Client: The target is a DUF3489 domain-containing protein from Sphingomonadales: MSRTTRKAAEQANTSPEPTTKIGTVTALLQRKIGATLAEMMDATGWQPHSTRAVLTGLRKKGHVLEKSKRDDATCYRIVELA

The starting nanobody, numbered sequentially along its chain, is: QVQLQESGGGLVQAGGSLRLSCAASGSIGRINVDGWYRQAPGKLRELVAAINRFGNTLYADSVKGRFTISRDNAKNTVYLQMNSLKAEDTAVYYCNAYVIINGEIHDYWGQGTQVTVSS

Modelled complex:
Amino acid sequence: MSRTTRKAAEQANTSPEPTTKIGTVTALLQRKIGATLAEMMDATGWQPHSTRAVLTGLRKKGHVLEKSKRDDATCYRIVELA
Amino acid sequence: QVQLQESGGGLVQAGGSLRLSCAASGSIGRINVDGWYRQAPGKLRELVAAINRFGNTLYADSVKGRFTISRDNAKNTVYLQMNSLKAEDTAVYYCNAYVIINGEIHDYWGQGTQVTVSS
Repeated sequence: MSRTTRKAAEQANTSPEPTTKIGTVTALLQRKIGATLAEMMDATGWQPHSTRAVLTGLRKKGHVLEKSKRDDATCYRIVELA
Repeated sequence: QVQLQESGGGLVQAGGSLRLSCAASGSIGRINVDGWYRQAPGKLRELVAAINRFGNTLYADSVKGRFTISRDNAKNTVYLQMNSLKAEDTAVYYCNAYVIINGEIHDYWGQGTQVTVSS
């Protein structure tokens, strides 16, 4: 049996809450089944625009994200880390 | 602690049906049951079906049209209805869940329930 822990890549000199939440979303996206927008919003309390902006930021940092569908919802997954 | 109790496995003839249940309980955080994976001898564990608390589903191609995943959020329980079972469905079936603790994701697995399909 194994327990997997994923954390934010860095929590330098910024507010812990924004860094921790980005870390949580990054960890959700690394799961085999990825995460829908609603799941990421539920985990963070973010609005849809803020959540999409984080996805854009992850891509700009070099993470490779794939989109897929879970019924009518778009699902995102990190398939290659930066 | 988190506990995932799987049930509903067993021996069944090809073409038959089984219904698996995974009930989550524990005293820490909201437990997010994700769905079902399976592992046959000598093979890697593979996704069978997933469902989130919003009802969004995902199925492996090999089970589409034969398996249906569902959930009861009040009971924090996820079900897998398996119809038209085939010998290649023989495996140990595991449910998977996660909990977010201090921004970190902790994965949990059930003990597994054996499904054996005889021809």

Consultant: Every structure and binding outcome here comes from computational prediction rather than measurement.

Client: For the first round, are N56→Q, T57→E and E104→V worth making in the binder? In CDR2, N56 packs against the target's R70 with a backbone hydrogen bond, and T57 hydrogen-bonds to its D71. In CDR3, E104 forms a salt bridge with the target's K7.

Consultant: Probably, yes. A gain in binding is predicted, and this becomes the working design. Q56 keeps the R70 contacts, hydrogen-bonds to the target's T36 and packs against T36 and A73. E57 bonds backbone to backbone with D71, despite their like charges. V104 gives up the salt bridge and rests on the target's R6. Glutamine's longer reach may help, but no substitution is isolated.

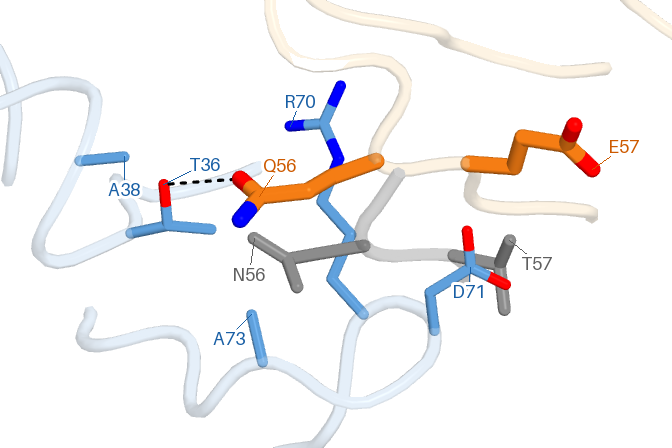
N56→Q and T57→E near the target's T36, R70, D71 and A73, with old side chains gray, new ones orange and target residues blue. Throughout, dashed lines are the polar contacts of just the one model drawn; the text counts only contacts that most of the models share.

Client: Could you check whether Q56→N, Y98→L and I105→L give the target a stronger partner? Q56 has those contacts around T36 and R70. In CDR3, Y98 packs on the target's L28 and R31, and I105 on its A27 and L28.

Consultant: No, a far weaker one is predicted, with no reliable pose. Asparagine probably falls short of T36, and leucine at 98 lacks tyrosine's broad ring. The working design stays.

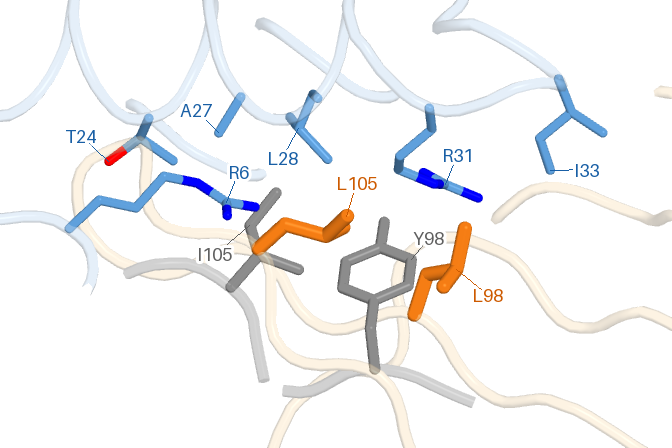
Y98→L and I105→L overlaid on the earlier pose, near the target's A27, L28 and R31.

Client: Do Y98→K, G103→Q and I105→G reduce binding? Y98 and I105 share the target's L28, while G103's backbone hydrogen-bonds to its T24.

Consultant: Yes, predicted binding falls sharply, and the binder has no dependable placement. Lysine would bring positive charge beside the target's R31, and glycine removes a hydrophobic side chain, plausibly undoing the packing around L28.

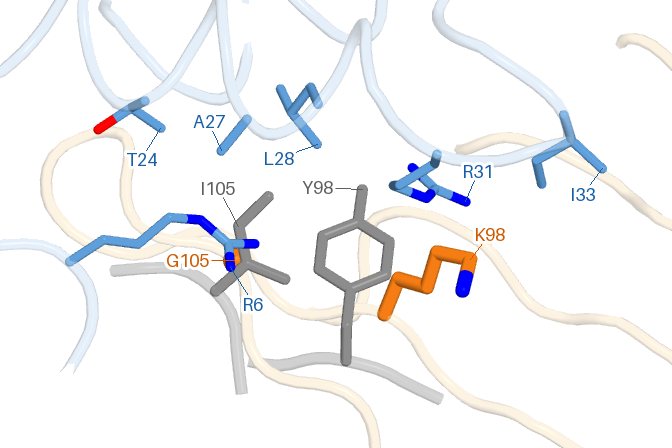
Y98→K and I105→G overlaid on the earlier pose, beside the target's A27, L28 and R31.

Client: Will N52→A and L58→E let the binder engage more strongly? In CDR2, N52 hydrogen-bonds to the target's E39 and touches R70, while L58 packs on its I33 and R70.

Consultant: No, much less strongly in the prediction, which settles on no pose. Alanine cannot make that side-chain hydrogen bond, and glutamate puts charge against hydrophobic I33. Either could be responsible.

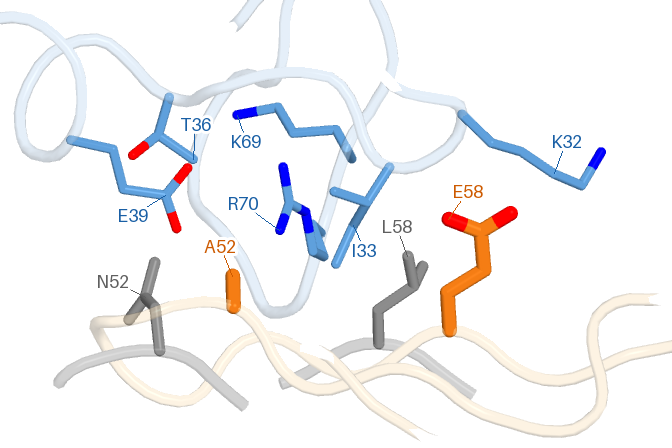
N52→A and L58→E near the target's I33, E39 and R70.

Client: Are F54→R, Y98→W and I105→L harmful or helpful? CDR2's F54 lies against the target's A38, E39 and D42, and the other two flank its L28.

Consultant: Very harmful, as modelled, leaving the pose uncertain. Arginine might seem suited to those acidic residues, but the surface may prefer a flat ring. Tryptophan could also be too bulky at 98.

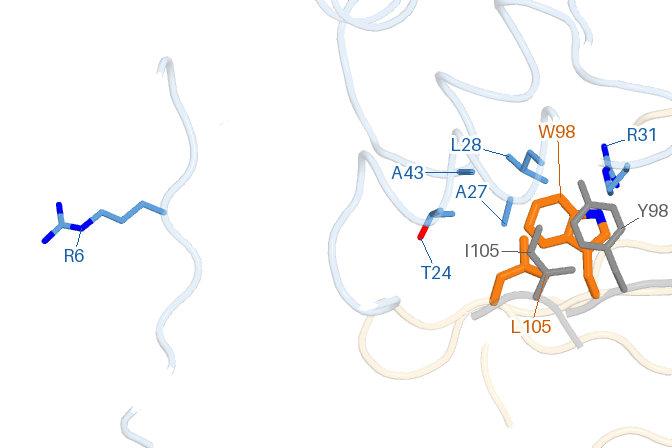
Y98→W and I105→L near the target's A27, L28 and R31.

Client: F54→H, E57→D and I100→Y: good idea or bad? F54 covers that same patch, E57 holds the target's D71 through backbone bonds, and CDR3's I100 packs on its T24.

Consultant: Bad idea; predicted binding drops steeply, and no trustworthy pose emerges. Histidine is smaller and more polar than phenylalanine, aspartate may hold its charge closer to D71, and tyrosine may crowd T24. Their effects cannot be separated.

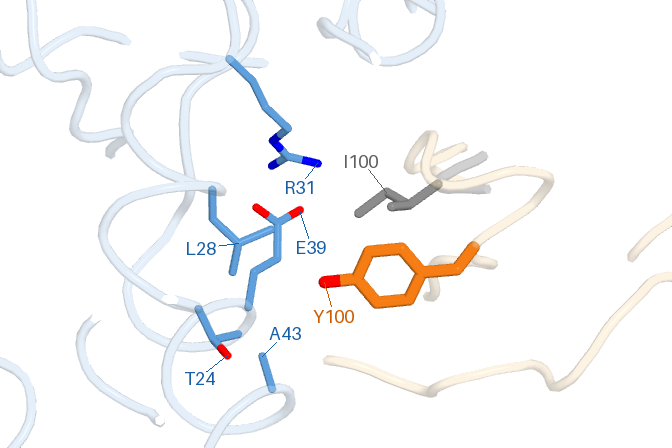
I100→Y near the target's T24, L28 and A43.

Client: I'm thinking about N52→R and R53→H in CDR2. N52 hydrogen-bonds to the target's E39, and R53 forms a salt bridge with its D42. Worth it?

Consultant: Probably not; binding is predicted to fall a long way, without a clear pose. Histidine is mostly uncharged and likely loses the salt bridge, while arginine may not fit where asparagine sits.

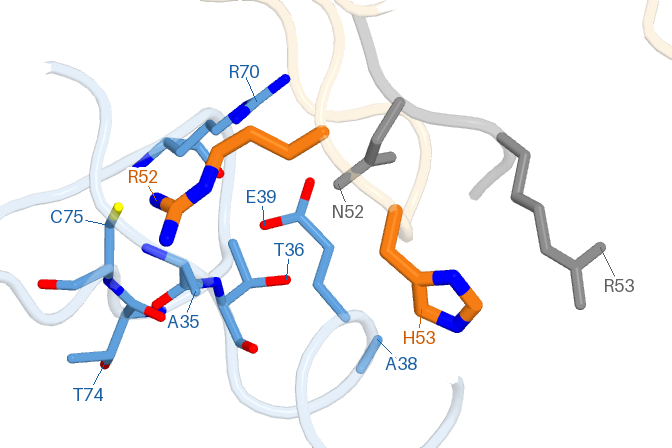
N52→R and R53→H overlaid on the earlier pose, near the target's A38, E39 and R70.

Client: Would A50→M, Q56→S and E57→S make a stronger partner? CDR2's A50 only grazes the target's I33 and R70, Q56 reaches its T36, R70 and A73, and E57 meets its D71.

Consultant: No, the computed partner is far weaker and cannot be placed reliably. Serine is probably too short to replace Q56, and methionine may need more room than position 50 offers.

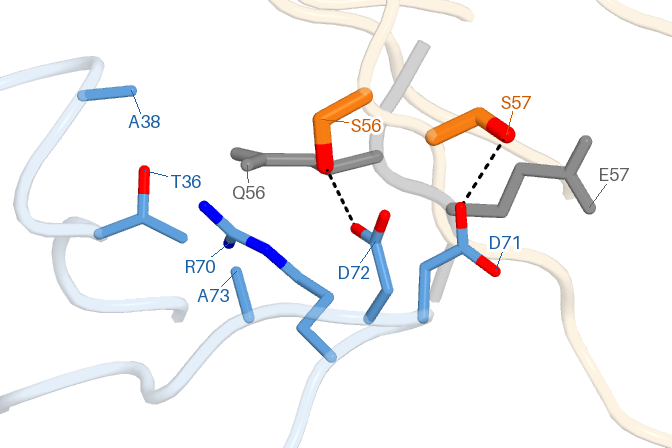
Q56→S and E57→S near the target's T36, R70, D71 and A73.

Client: Do D34→M and Q56→E reduce binding? CDR1's D34 forms a salt bridge with the target's R31, touches its I33 and lies near its like-charged E39. Q56 hydrogen-bonds to the target's T36.

Consultant: Yes, a large reduction is predicted, with no settled pose. Methionine removes the repulsion from E39 but also the salt bridge, which may matter more. Glutamate keeps glutamine's length but loses its hydrogen-bond donor.

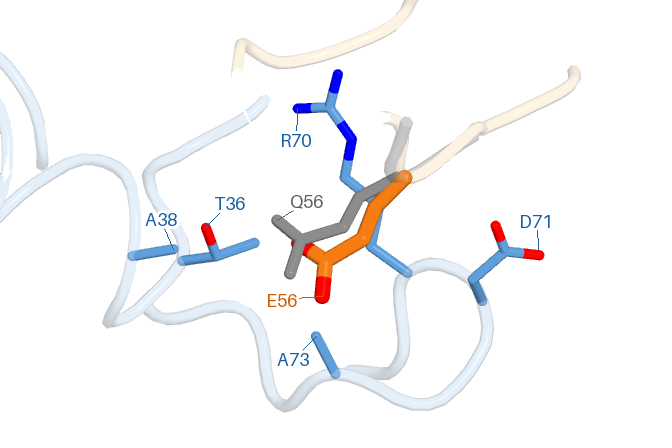
Q56→E overlaid on the earlier pose, near the target's T36, R70 and A73.

Client: Will L58→F and V104→I let the binder engage more strongly? L58 packs on the target's I33 and R70, and V104 on its R6.

Consultant: No, far less strongly by prediction, and the pose is unresolved. Both stay hydrophobic but grow. A tight fit at 58 is one possible explanation. The working design is still the one from round one.

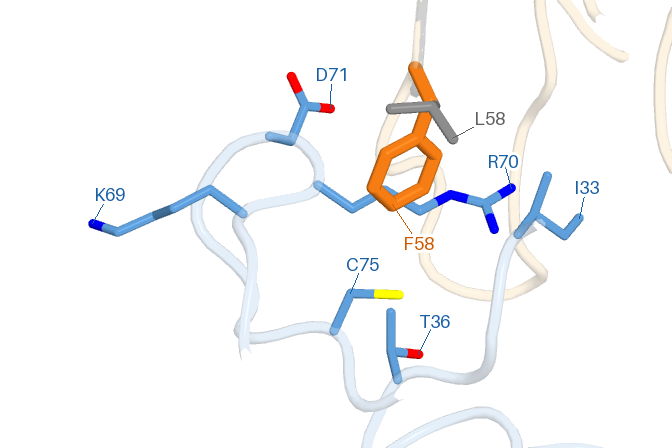
L58→F overlaid on the earlier pose, near the target's I33 and R70.

Client: Are V33→I and I105→L harmful or helpful? The binder's V33, in CDR1, has no consistent target contact, while I105 packs on the target's A27 and L28.

Consultant: Helpful, according to the prediction, so both enter the working design. The binder's new I33 still makes no consistent contact, and L105 touches the same two residues, so the contacts don't explain the gain. It does suggest that L105's companions caused the losses in rounds two and five.

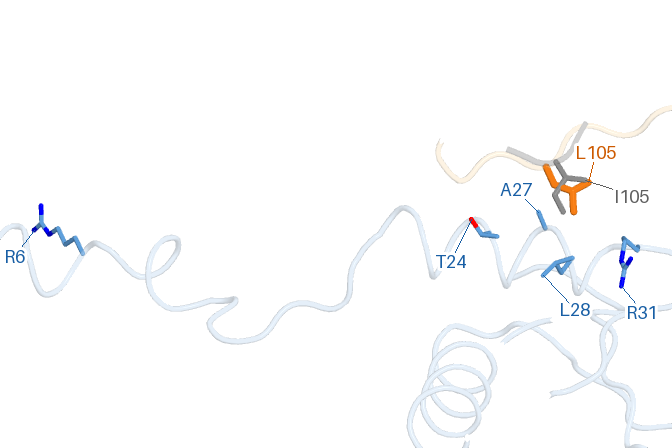
I105→L beside the target's A27 and L28.

Client: I28→T, G29→S and G103→R: good idea or bad? The binder's I28 and G29, in CDR1, have no regular target contact, and G103 has its backbone bond to the target's T24.

Consultant: Bad idea; predicted binding drops heavily. The binder adopts a different pose, with R103 packing and hydrogen-bonding at the target's terminal L81 and A82. Arginine may be unwelcome at the original site.

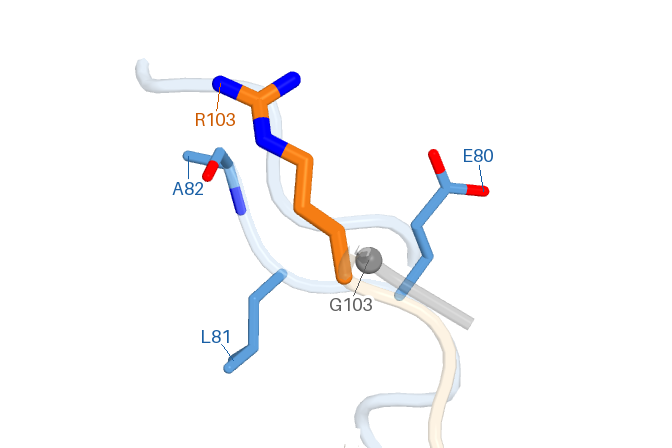
G103→R near the target's E80, L81 and A82, with the old binder overlaid on the new pose.

Client: Are F54→L, E57→D and L105→P worth making? F54 packs on the target's A38, E39 and D42, E57 pairs with its D71 backbone, and L105 rests on its A27 and L28.

Consultant: Probably not; a severe loss is predicted, with no credible pose. Leucine gives up the ring at 54, and proline could distort CDR3. Every replacement of F54 so far has fared badly, though always in company.

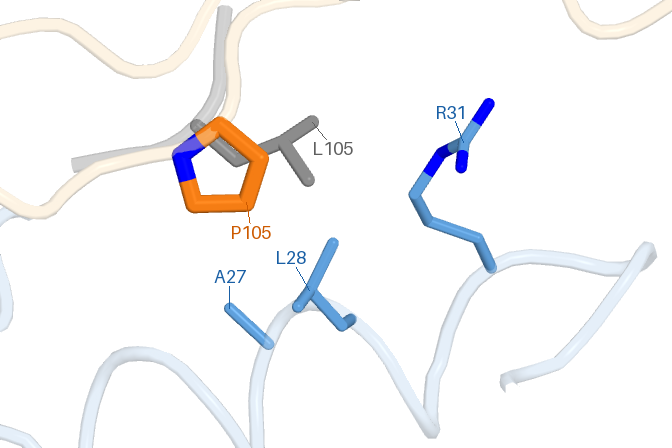
L105→P near the target's A27, L28 and R31.

Client: Could you check whether just G29→S and G103→R make a stronger partner? G29 has no lasting target contact, and G103 bonds to the target's T24.

Consultant: No, a much weaker one is expected. The pose changes again, with R103 forming a salt bridge to the target's E80 and hydrogen bonds to its L81. These apparently don't compensate for leaving the original site, and the loss occurs even without I28→T.

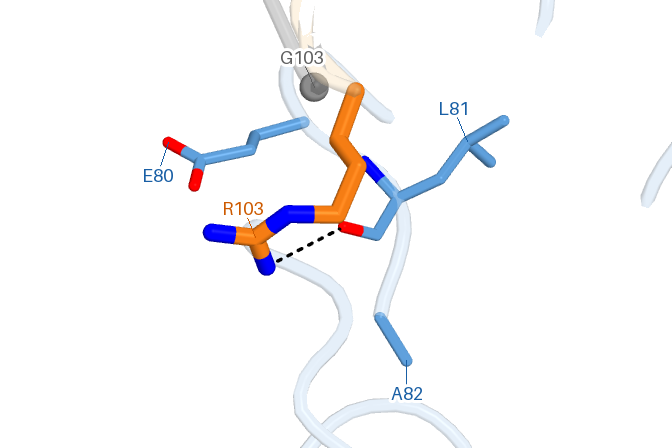
G103→R near the target's E80, L81 and A82, with the old binder superimposed on the new pose.

Client: Do D34→H, E57→T and G103→R reduce binding? They replace the residues bonded to the target's R31, D71 and T24, respectively.

Consultant: Yes, drastically in the prediction, and no pose is convincing. Threonine at 57 was compatible with the starting pose, so suspicion falls more on losing D34's negative charge and on arginine at 103.

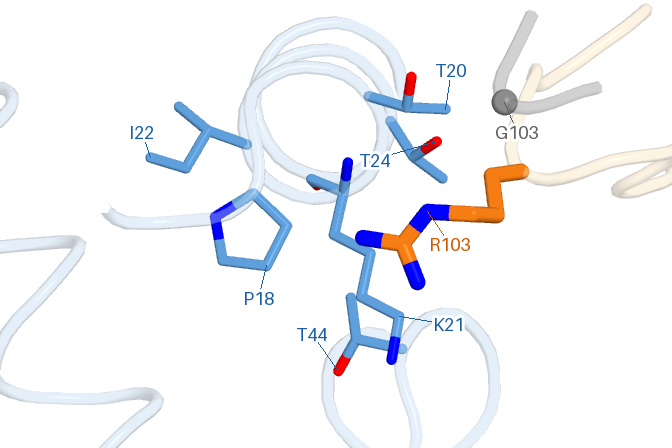
G103→R overlaid on the earlier pose, near the target's T20, K21 and T24.

Client: Will V99→T and G103→R let the binder engage more strongly? CDR3's V99 has no persistent target contact, and G103 has the backbone bond to the target's T24.

Consultant: No, much less strongly as modelled, and the pose shifts. R103 keeps the T24 bond and packs on the target's T20 and K21, putting two positive charges together. That repulsion could explain why every variant with R103 has suffered, though V99→T may contribute here.

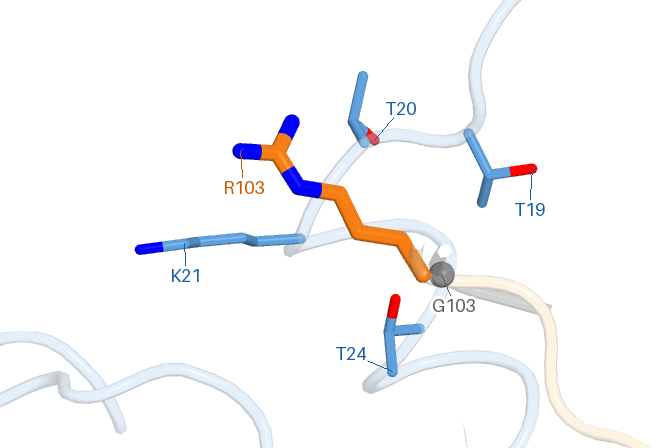
G103→R beside the target's T20, K21 and T24.

Client: Are G29→S, G103→D and D107→L harmful or helpful? G103 bonds to the target's T24, while neither G29 nor CDR3's D107 has a steady contact in the working design.

Consultant: Helpful, by prediction, and all three are kept. D103 retains the T24 bond, packs on the target's T20 and forms a salt bridge with its K21. The binder's A50 also regains its packing on the target's I33, lost in round one. S29 and L107 make no steady contacts. Complementing K21's charge is the likeliest explanation and fits the arginine results, although D103 is not tested alone.

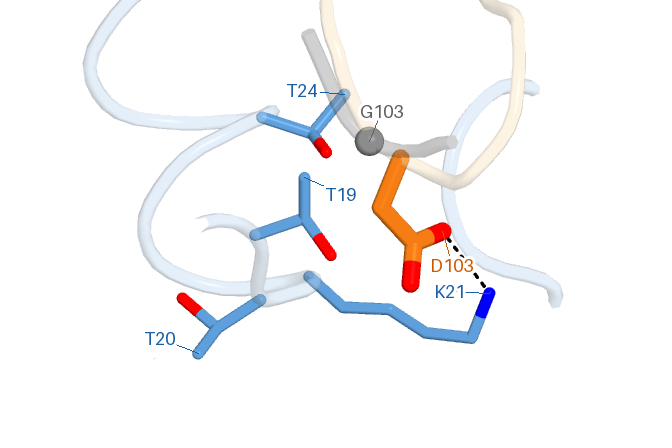
G103→D beside the target's T20, K21 and T24.

Client: Which design comes out best overall?

Consultant: This one, with a confidently modelled interface and far better predicted binding than the start. It carries G29→S, V33→I, N56→Q, T57→E, G103→D, E104→V, I105→L and D107→L: QVQLQESGGGLVQAGGSLRLSCAASGSISRINIDGWYRQAPGKLRELVAAINRFGQELYADSVKGRFTISRDNAKNTVYLQMNSLKAEDTAVYYCNAYVIINDVLHLYWGQGTQVTVSS

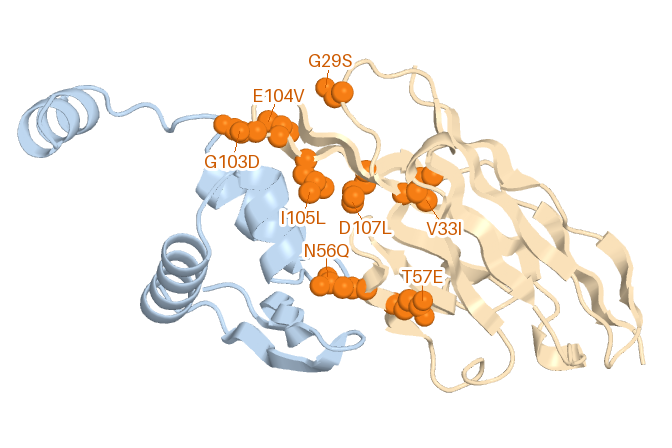
The whole final complex, with the target pale blue, the binder pale orange and side chains that differ from the start as orange spheres.

Client: So what does this target want from a binder?

Consultant: The predictions favor matched charges around closely fitted packing. The binder's R30 and R53 pair with the target's D42, while the binder's acidic D34 and D103 pair with the target's R31 and K21.

For packing, they favor aromatic F54 over the target's A38, E39 and D42, and aromatic Y98 against its L28 and R31. Medium-sized aliphatic residues suit the binder's positions 100 and 105, with I100 on the target's T24 and A43 and L105 on its A27 and L28. The binder's L47, small A50 and L58 gather around the target's I33. Neutral amides supply hydrogen bonds, from N52 to the target's E39 and from the longer Q56 to its T36, while position 57 holds the target's D71 through the backbone.

They disfavor positive charge at binder position 103 most consistently. Removing the charge at 34 or 53, replacing F54 or Y98, shortening Q56, enlarging or charging L58, and putting glycine or proline at 105 also look risky. Since substitutions always come in groups, each of those cautions is an inference.